# Editing a minibinder against ribosome-binding factor A

The surface covered by this binder on bacterial ribosome-binding factor A runs from an alanine-rich helix, across strands and their neighbouring loops, to a helix near the C-terminus. The binder is a helical miniprotein of 81 residues.

Target sequence: MTTHARPERVGQEIQAAIGALLTRGELRDPRIGFITITGVKVSPDLRVAKVFYSMLGTDQEKADTQKGLDAAKGFVRREVTSAVNLRVSPEIFFAFDASVGEGDKIDRLLREVRGKEGW

Starting binder: MEEEKKRLIKILEEMLEEAEKGYSEELKEALRRQGKNFIDKAKEELAKIDSEEDLKKFAKQLIKLFSILLQNVIHTYHFAN

In silico complex, binder last:
Amino acid sequence: MTTHARPERVGQEIQAAIGALLTRGELRDPRIGFITITGVKVSPDLRVAKVFYSMLGTDQEKADTQKGLDAAKGFVRREVTSAVNLRVSPEIFFAFDASVGEGDKIDRLLREVRGKEGW
Amino acid sequence: MEEEKKRLIKILEEMLEEAEKGYSEELKEALRRQGKNFIDKAKEELAKIDSEEDLKKFAKQLIKLFSILLQNVIHTYHFAN
Repeated sequence: MTTHARPERVGQEIQAAIGALLTRGELRDPRIGFITITGVKVSPDLRVAKVFYSMLGTDQEKADTQKGLDAAKGFVRREVTSAVNLRVSPEIFFAFDASVGEGDKIDRLLREVRGKEGW
Repeated sequence: MEEEKKRLIKILEEMLEEAEKGYSEELKEALRRQGKNFIDKAKEELAKIDSEEDLKKFAKQLIKLFSILLQNVIHTYHFAN
């Protein structure tokens, strides 16, 4: 491995850092529902990190969650920068991942989990 | 339809039990806490479903999201610790 960070590796580290915040309950804004991070994409220059999430809930709960996450961007940016020990603090953007309920990958995963139990 | 909803919850519980095997007690507790929170929300959402078609669609979403959640907790533990 080289000593310089690649966007994919930085993305994985950011995902882990945000996961830790969620697991420890450190995103305390009541508008933020129970979210799952589905991926992080980091720009080639490492200045921007787009954090994809999904969640169960009503449309209102999803809208409130987006607002709470947007309001928490500064806090998340600081925590991620510290936890990952980044020289450049990436700007954080949260985006809902609508793709979770779609596609052949989901059908294949369900078949593997069910073991062909009739689902 | 209620029997199908119960089976779905049991699948999630079994996924959680399997996912925690072989890990430290600290990681097991993190998995259990996040897993229970997810399952509780899933029960709330399942109670709102009245059609077989909607149940099948929701079940696909539920299994996928839970799998990602469990993987994220494990991934977070290994990178954050």

All structures and effects described here came from computational prediction, not measurement. Each step edited the running best, initially the starting binder, and was compared with it.

## Step 1: H75F and T76H

In the binder's third helix, H75 lay against target Q12 and A16, and T76 against target A20. The edited form was predicted to grip the target less tightly and was dropped. It could not be placed reliably on the target, so neither edit could be singled out.

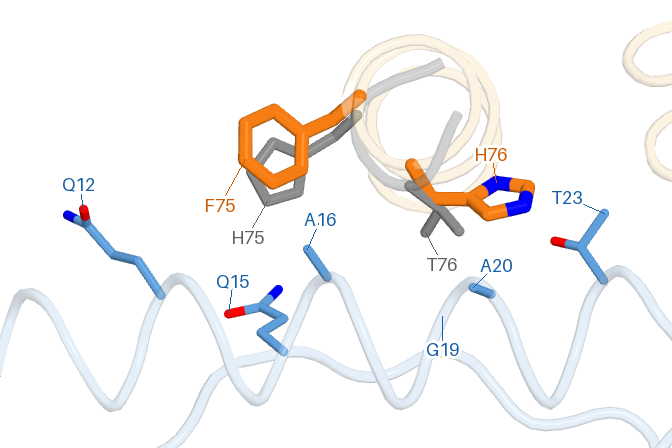
Binder edits H75F and T76H, with old side chains gray, new ones orange, and target Q12, Q15, A16, G19, A20 and T23 blue. Here and below, any dashes link polar atoms that lie close in one sampled model; the text goes by what most predictions agree on, which may be fewer bonds.

## Step 2: A80F

Binder A80, near the end of the third helix, only grazed target R24. Per the model, binding after A80F moved sharply upward, and the edit was carried forward. The new ring lay across target A16, A17, A20 and A83. These small side chains probably leave a shallow nonpolar patch that phenylalanine can cover.

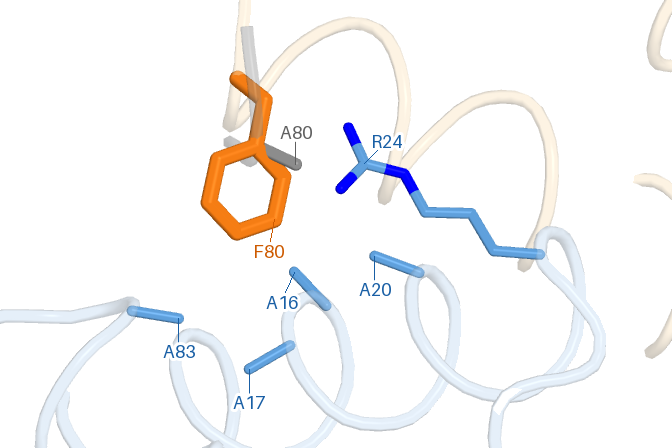
Binder A80F with target A16, A17, A20, R24 and A83.

## Step 3: R33K and F38V

In the binder's second helix, R33 brushed target T23, while F38 rested on target F34 and L56. Given both edits, the variant was expected to fall far short of the running best and was discarded. K33 still brushed T23, but V38 reached only F34. Lost packing around target L56 is a plausible cause, though the edits were not separated.

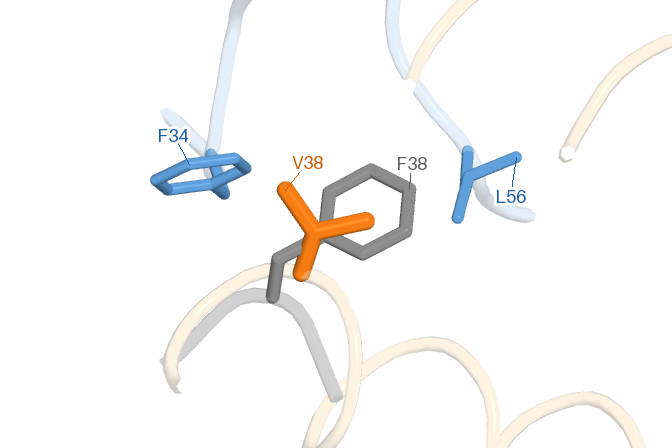
Binder F38V with target F34 and L56.

## Step 4: F79H

Binder F79 contacted target E13, A16 and V84. For the F79H variant, predicted affinity declined steeply, so phenylalanine stayed. Histidine lost V84, and neighbouring binder F80 lost target A20. A smaller, more polar ring seems poorly suited to this largely nonpolar patch.

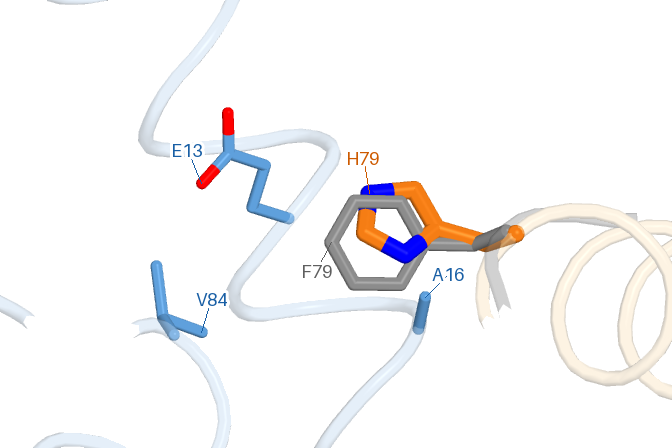
Binder F79H with target E13, A16 and V84.

## Step 5: A42K

Binder A42, in the second helix, sat just within reach of target L56. Introducing A42K greatly decreased computed affinity, and it was not kept. No dependable bound arrangement emerged, so it is only an inference that a long, charged side chain crowded the packing around L56.

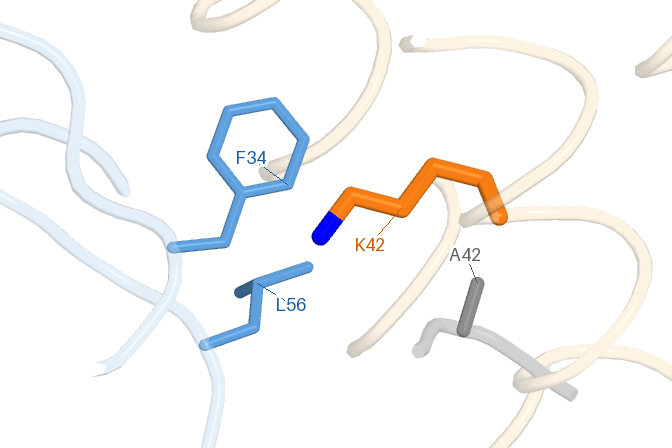
Binder A42K with target F34 and L56.

## Step 6: K60R

Binder K60, in the third helix, leaned on target I106. The K60R form was predicted to grip about as tightly, and lysine was retained. Arginine made no persistent target contact, suggesting that the original contact contributed little.

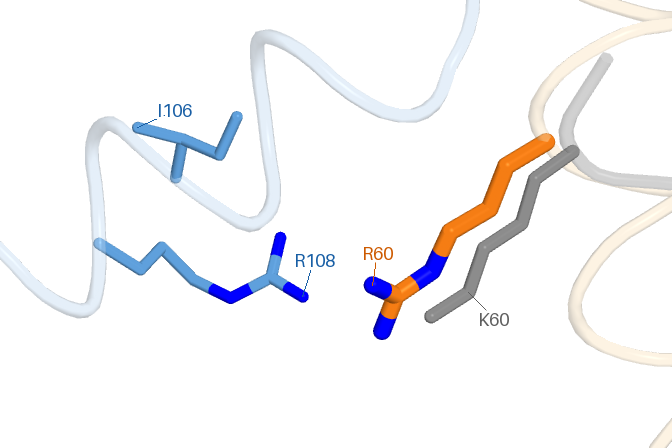
Binder K60R with target I106 and R108.

## Step 7: I68L and F79L

Binder I68 sat on target strand residues T36 and T38, and F79 on target E13, A16 and V84. Modelled binding after these edits moved far downward, and both were dropped. The complex was too uncertain to assign contacts. Both edits preserved hydrophobicity, so shape probably mattered at one or both sites.

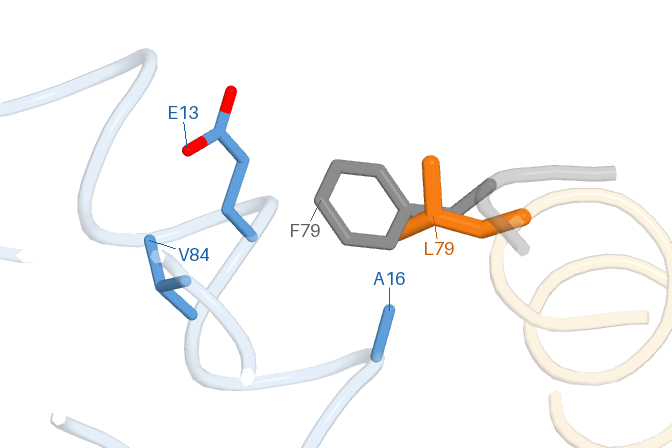
Binder F79L with target E13, A16 and V84.

## Step 8: L69N

Binder L69, in the third helix, touched target F34. Given L69N, the variant was expected to roughly equal the running best and was not adopted. Asparagine merely skimmed target F34, I35 and T36, while binder R7 gained a salt bridge to target E117. Either the leucine mattered little or the distant gain offset its loss.

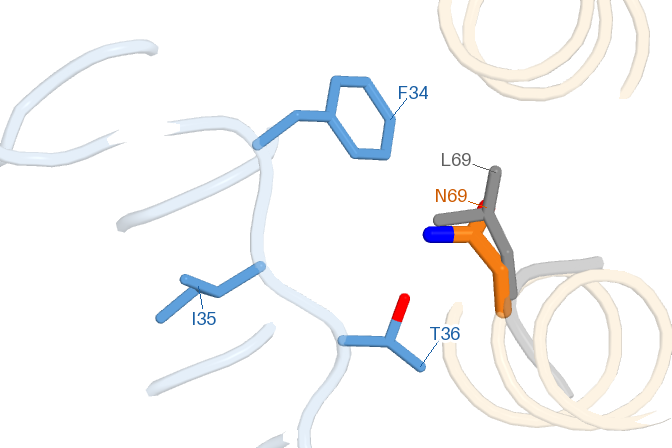
Binder L69N with target F34, I35 and T36.

## Step 9: K64E

Binder K64, midway along the third helix, lay against target V100 and I106. For the K64E variant, predicted affinity improved greatly, making it the running best. Glutamate kept the V100 contact and formed a hydrogen bond to the backbone of target G101. A carboxylate can accept a bond from an exposed loop amide, which lysine cannot, and this may explain the gain.

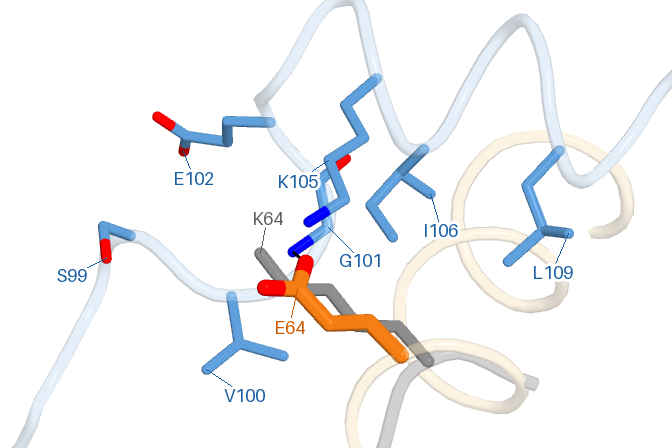
Binder K64E with target S99, V100, G101, E102, K105, I106 and L109.

## Step 10: E64D and F80Y

Binder E64 engaged target V100 and G101, while F80 covered the target's alanine patch. Introducing both edits decreased computed affinity, and neither was kept. D64 preserved the G101 bond, but Y80 lost target A83. The added hydroxyl may suit that patch poorly, although the shorter acid could also be responsible.

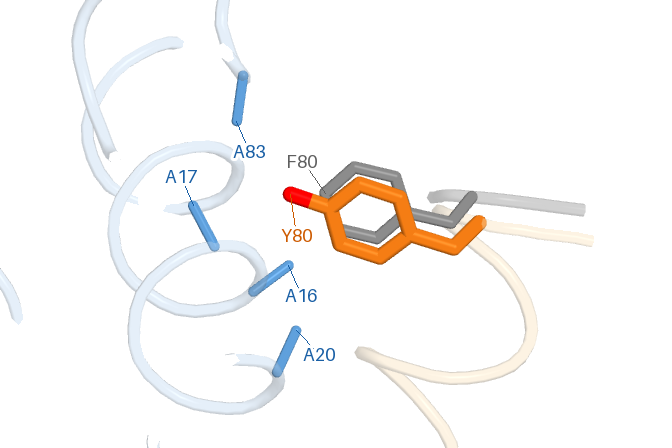
Binder F80Y with target A16, A17, A20 and A83.

## Step 11: R7E and H75F

Binder R7, in the first helix, had no stable target partner; H75 touched target A16 and hydrogen-bonded to the Q12 backbone. This form was predicted to grip about as tightly and was set aside. E7 remained unengaged, and F75 touched Q12 and A16 without the bond. This tolerance points tentatively to T76H as the problem in step 1.

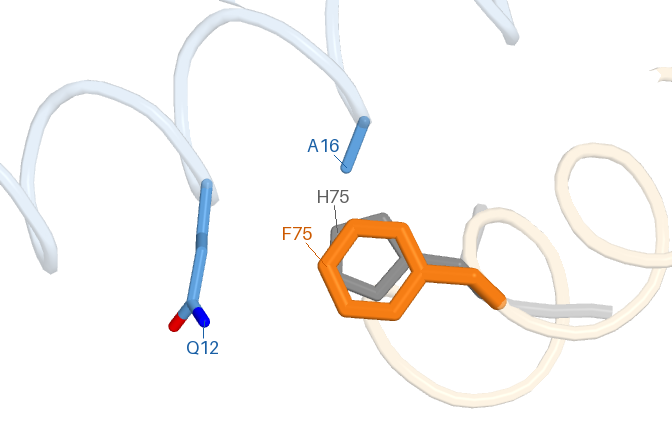
Binder H75F with target Q12 and A16.

## Step 12: L55V and E64N

Binder L55, in the third helix, made no lasting target contact, whereas E64 held target V100 and G101. Per the model, binding moved downward, and the pair was dropped. V55 stayed off the target, and N64 only grazed V100. Losing the G101 bond is a likely cause, though L55V might have disturbed the binder's helix.

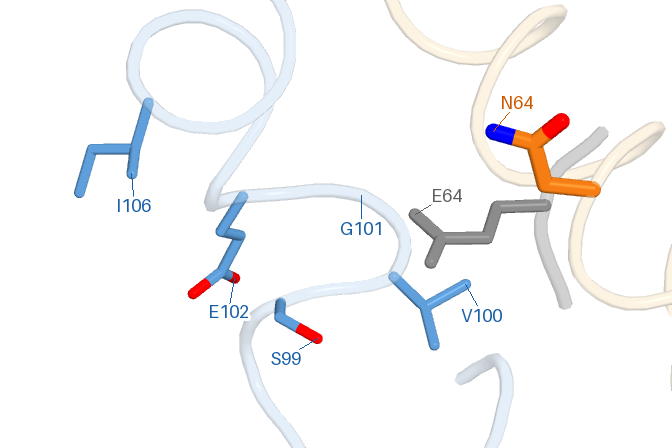
Binder E64N with target S99, V100, G101, E102 and I106.

## Step 13: E64H

Binder E64, touching target V100 and bonded to G101, was next changed alone. The variant was expected to roughly match the running best, so glutamate stayed. Histidine kept the backbone bond and contacted target V100, G101 and I106. Hydrogen bonding therefore seems more important here than negative charge.

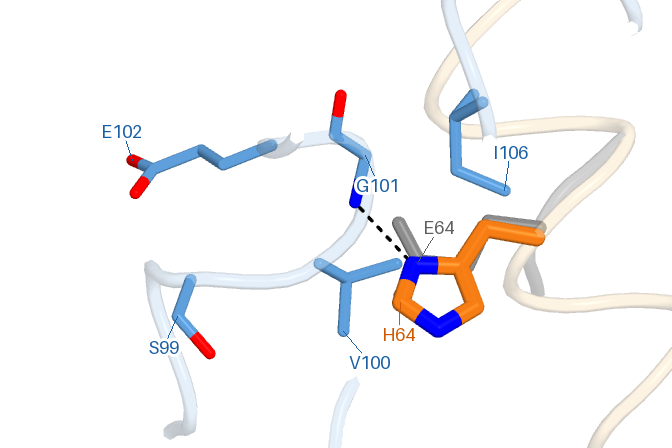
Binder E64H with target S99, V100, G101, E102 and I106.

## Step 14: E64D and F80W

Binder E64 met the target loop at V100 and G101, and F80 spanned the target's alanine patch. Predicted affinity for this variant declined, and it was discarded. D64 again kept its bond. W80 lost target A20 and bonded to the backbone of target A16, while binder T76 lost its hold on A16. The bulky indole may have displaced its neighbour, but E64D was never tested alone.

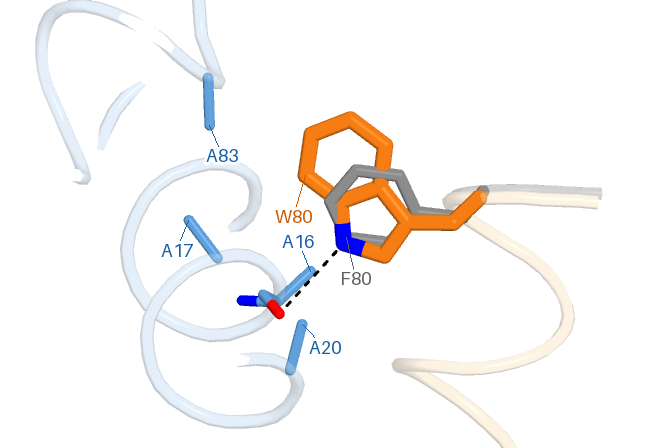
Binder F80W with target A16, A17, A20 and A83.

## Step 15: N37K and L62A

Binder N37, in the second helix, touched target F34, and L62, in the third, touched target L56. Introducing both edits increased computed affinity, and both were carried forward. K37 still met F34, A62 scarcely reached L56, and binder L65 lost L56. These contacts do not explain the gain, and neither edit can take sole credit.

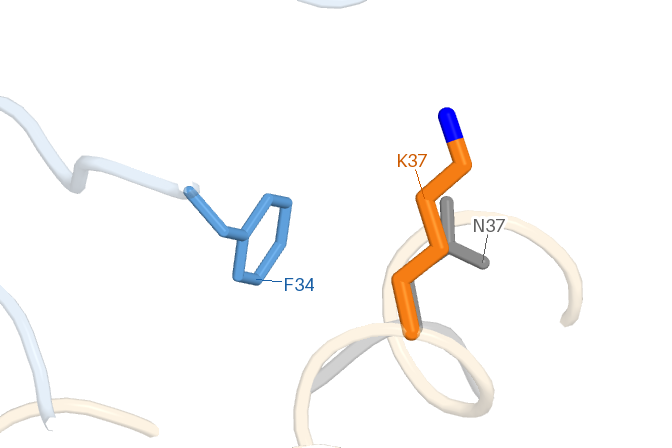
Binder N37K with target F34.

## Step 16: R7L and Q34H

Binder R7 now lay along target E117 and W119 and bonded to the G118 backbone; binder Q34 touched target T23. The edited form was predicted to grip less tightly and was dropped. L7 kept the packing without the bond, while H34 added a bond to T23. The lost bond may have mattered, as may reduced packing by binder T76 and F80.

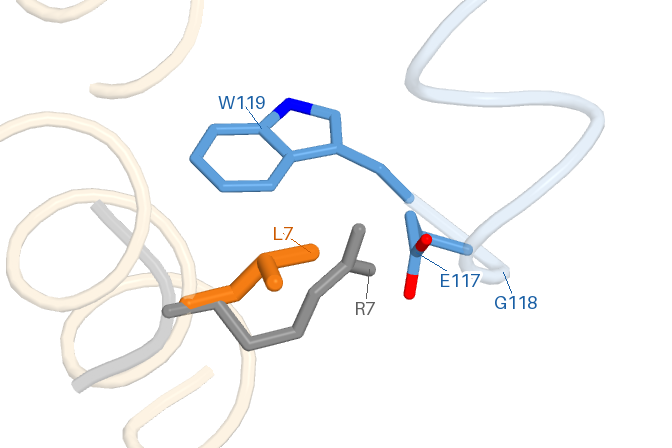
Binder R7L with target E117, G118 and W119.

## Step 17: K37E

Binder K37 rested against target F34. Modelled binding after K37E moved neither clearly up nor down, and lysine stayed. Glutamate also met F34, suggesting that the sign of the charge mattered little.

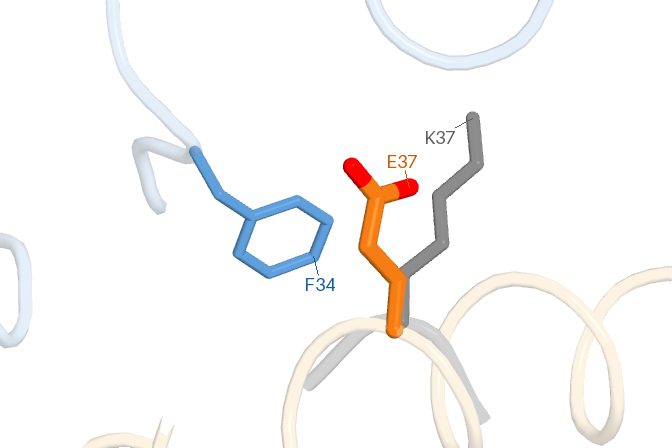
Binder K37E with target F34.

## Step 18: K37M

The same binder lysine beside target F34 was changed to methionine. The variant was expected to bind about as well as the running best and was not adopted. M37 kept the contact, so lysine's own methylene groups probably supplied enough nonpolar surface.

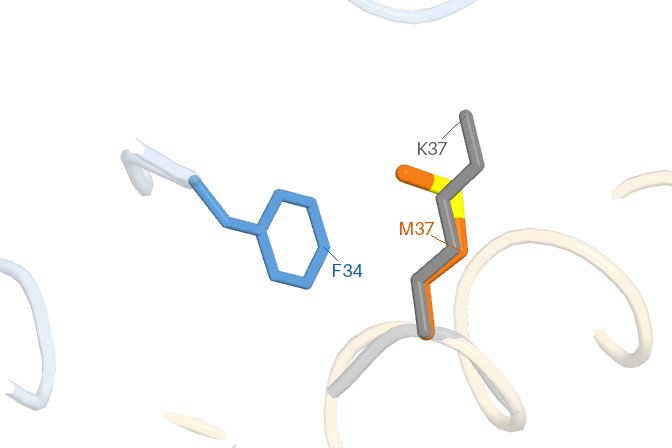
Binder K37M with target F34.

## Step 19: I11N

Binder I11, in the first helix, contacted target W119. For the I11N variant, predicted affinity held roughly steady, and isoleucine was retained. N11 had no regular partner, and binder L8 and A59 also lost W119. That terminal tryptophan may be too mobile to provide much anchoring.

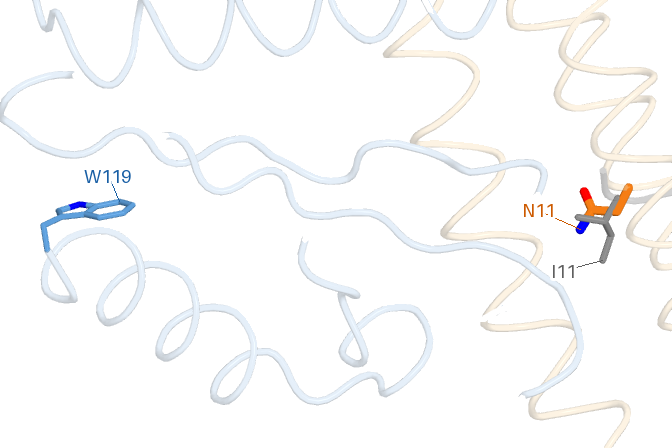
Binder I11N with target W119.

## The final design

The best design overall came from step 15 and carried A80F, K64E, N37K and L62A. It was predicted to bind far better than the start, with a confidently modelled interface.

Final binder: MEEEKKRLIKILEEMLEEAEKGYSEELKEALRRQGKKFIDKAKEELAKIDSEEDLKKFAKQAIELFSILLQNVIHTYHFFN

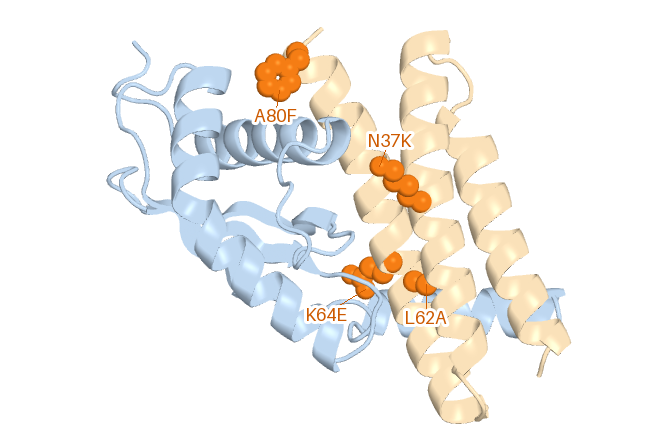
The final complex, with the target pale blue, the binder pale orange, and side chains that differ from the start as orange spheres.

## What this target wants from a binder

The predictions favor phenylalanines at binder positions 79 and 80, covering target A16, A17, A20, A83 and V84. At position 64 they favor a side chain that hydrogen-bonds to the target G101 backbone, with glutamate and histidine serving similarly.

Paired edits suggest, less firmly, keeping binder F38 against target F34 and L56, I68 on the target strand, and T76 beside target A16. Binder N72 bonded to target Q15 and the I37 backbone but was never varied. Binder positions 11, 37, 60, 69 and 75 tolerated change.

The predictions argue against histidine at 79 and lysine at 42 or 64. Larger rings at 80 also fared worse, though they were tried only alongside E64D.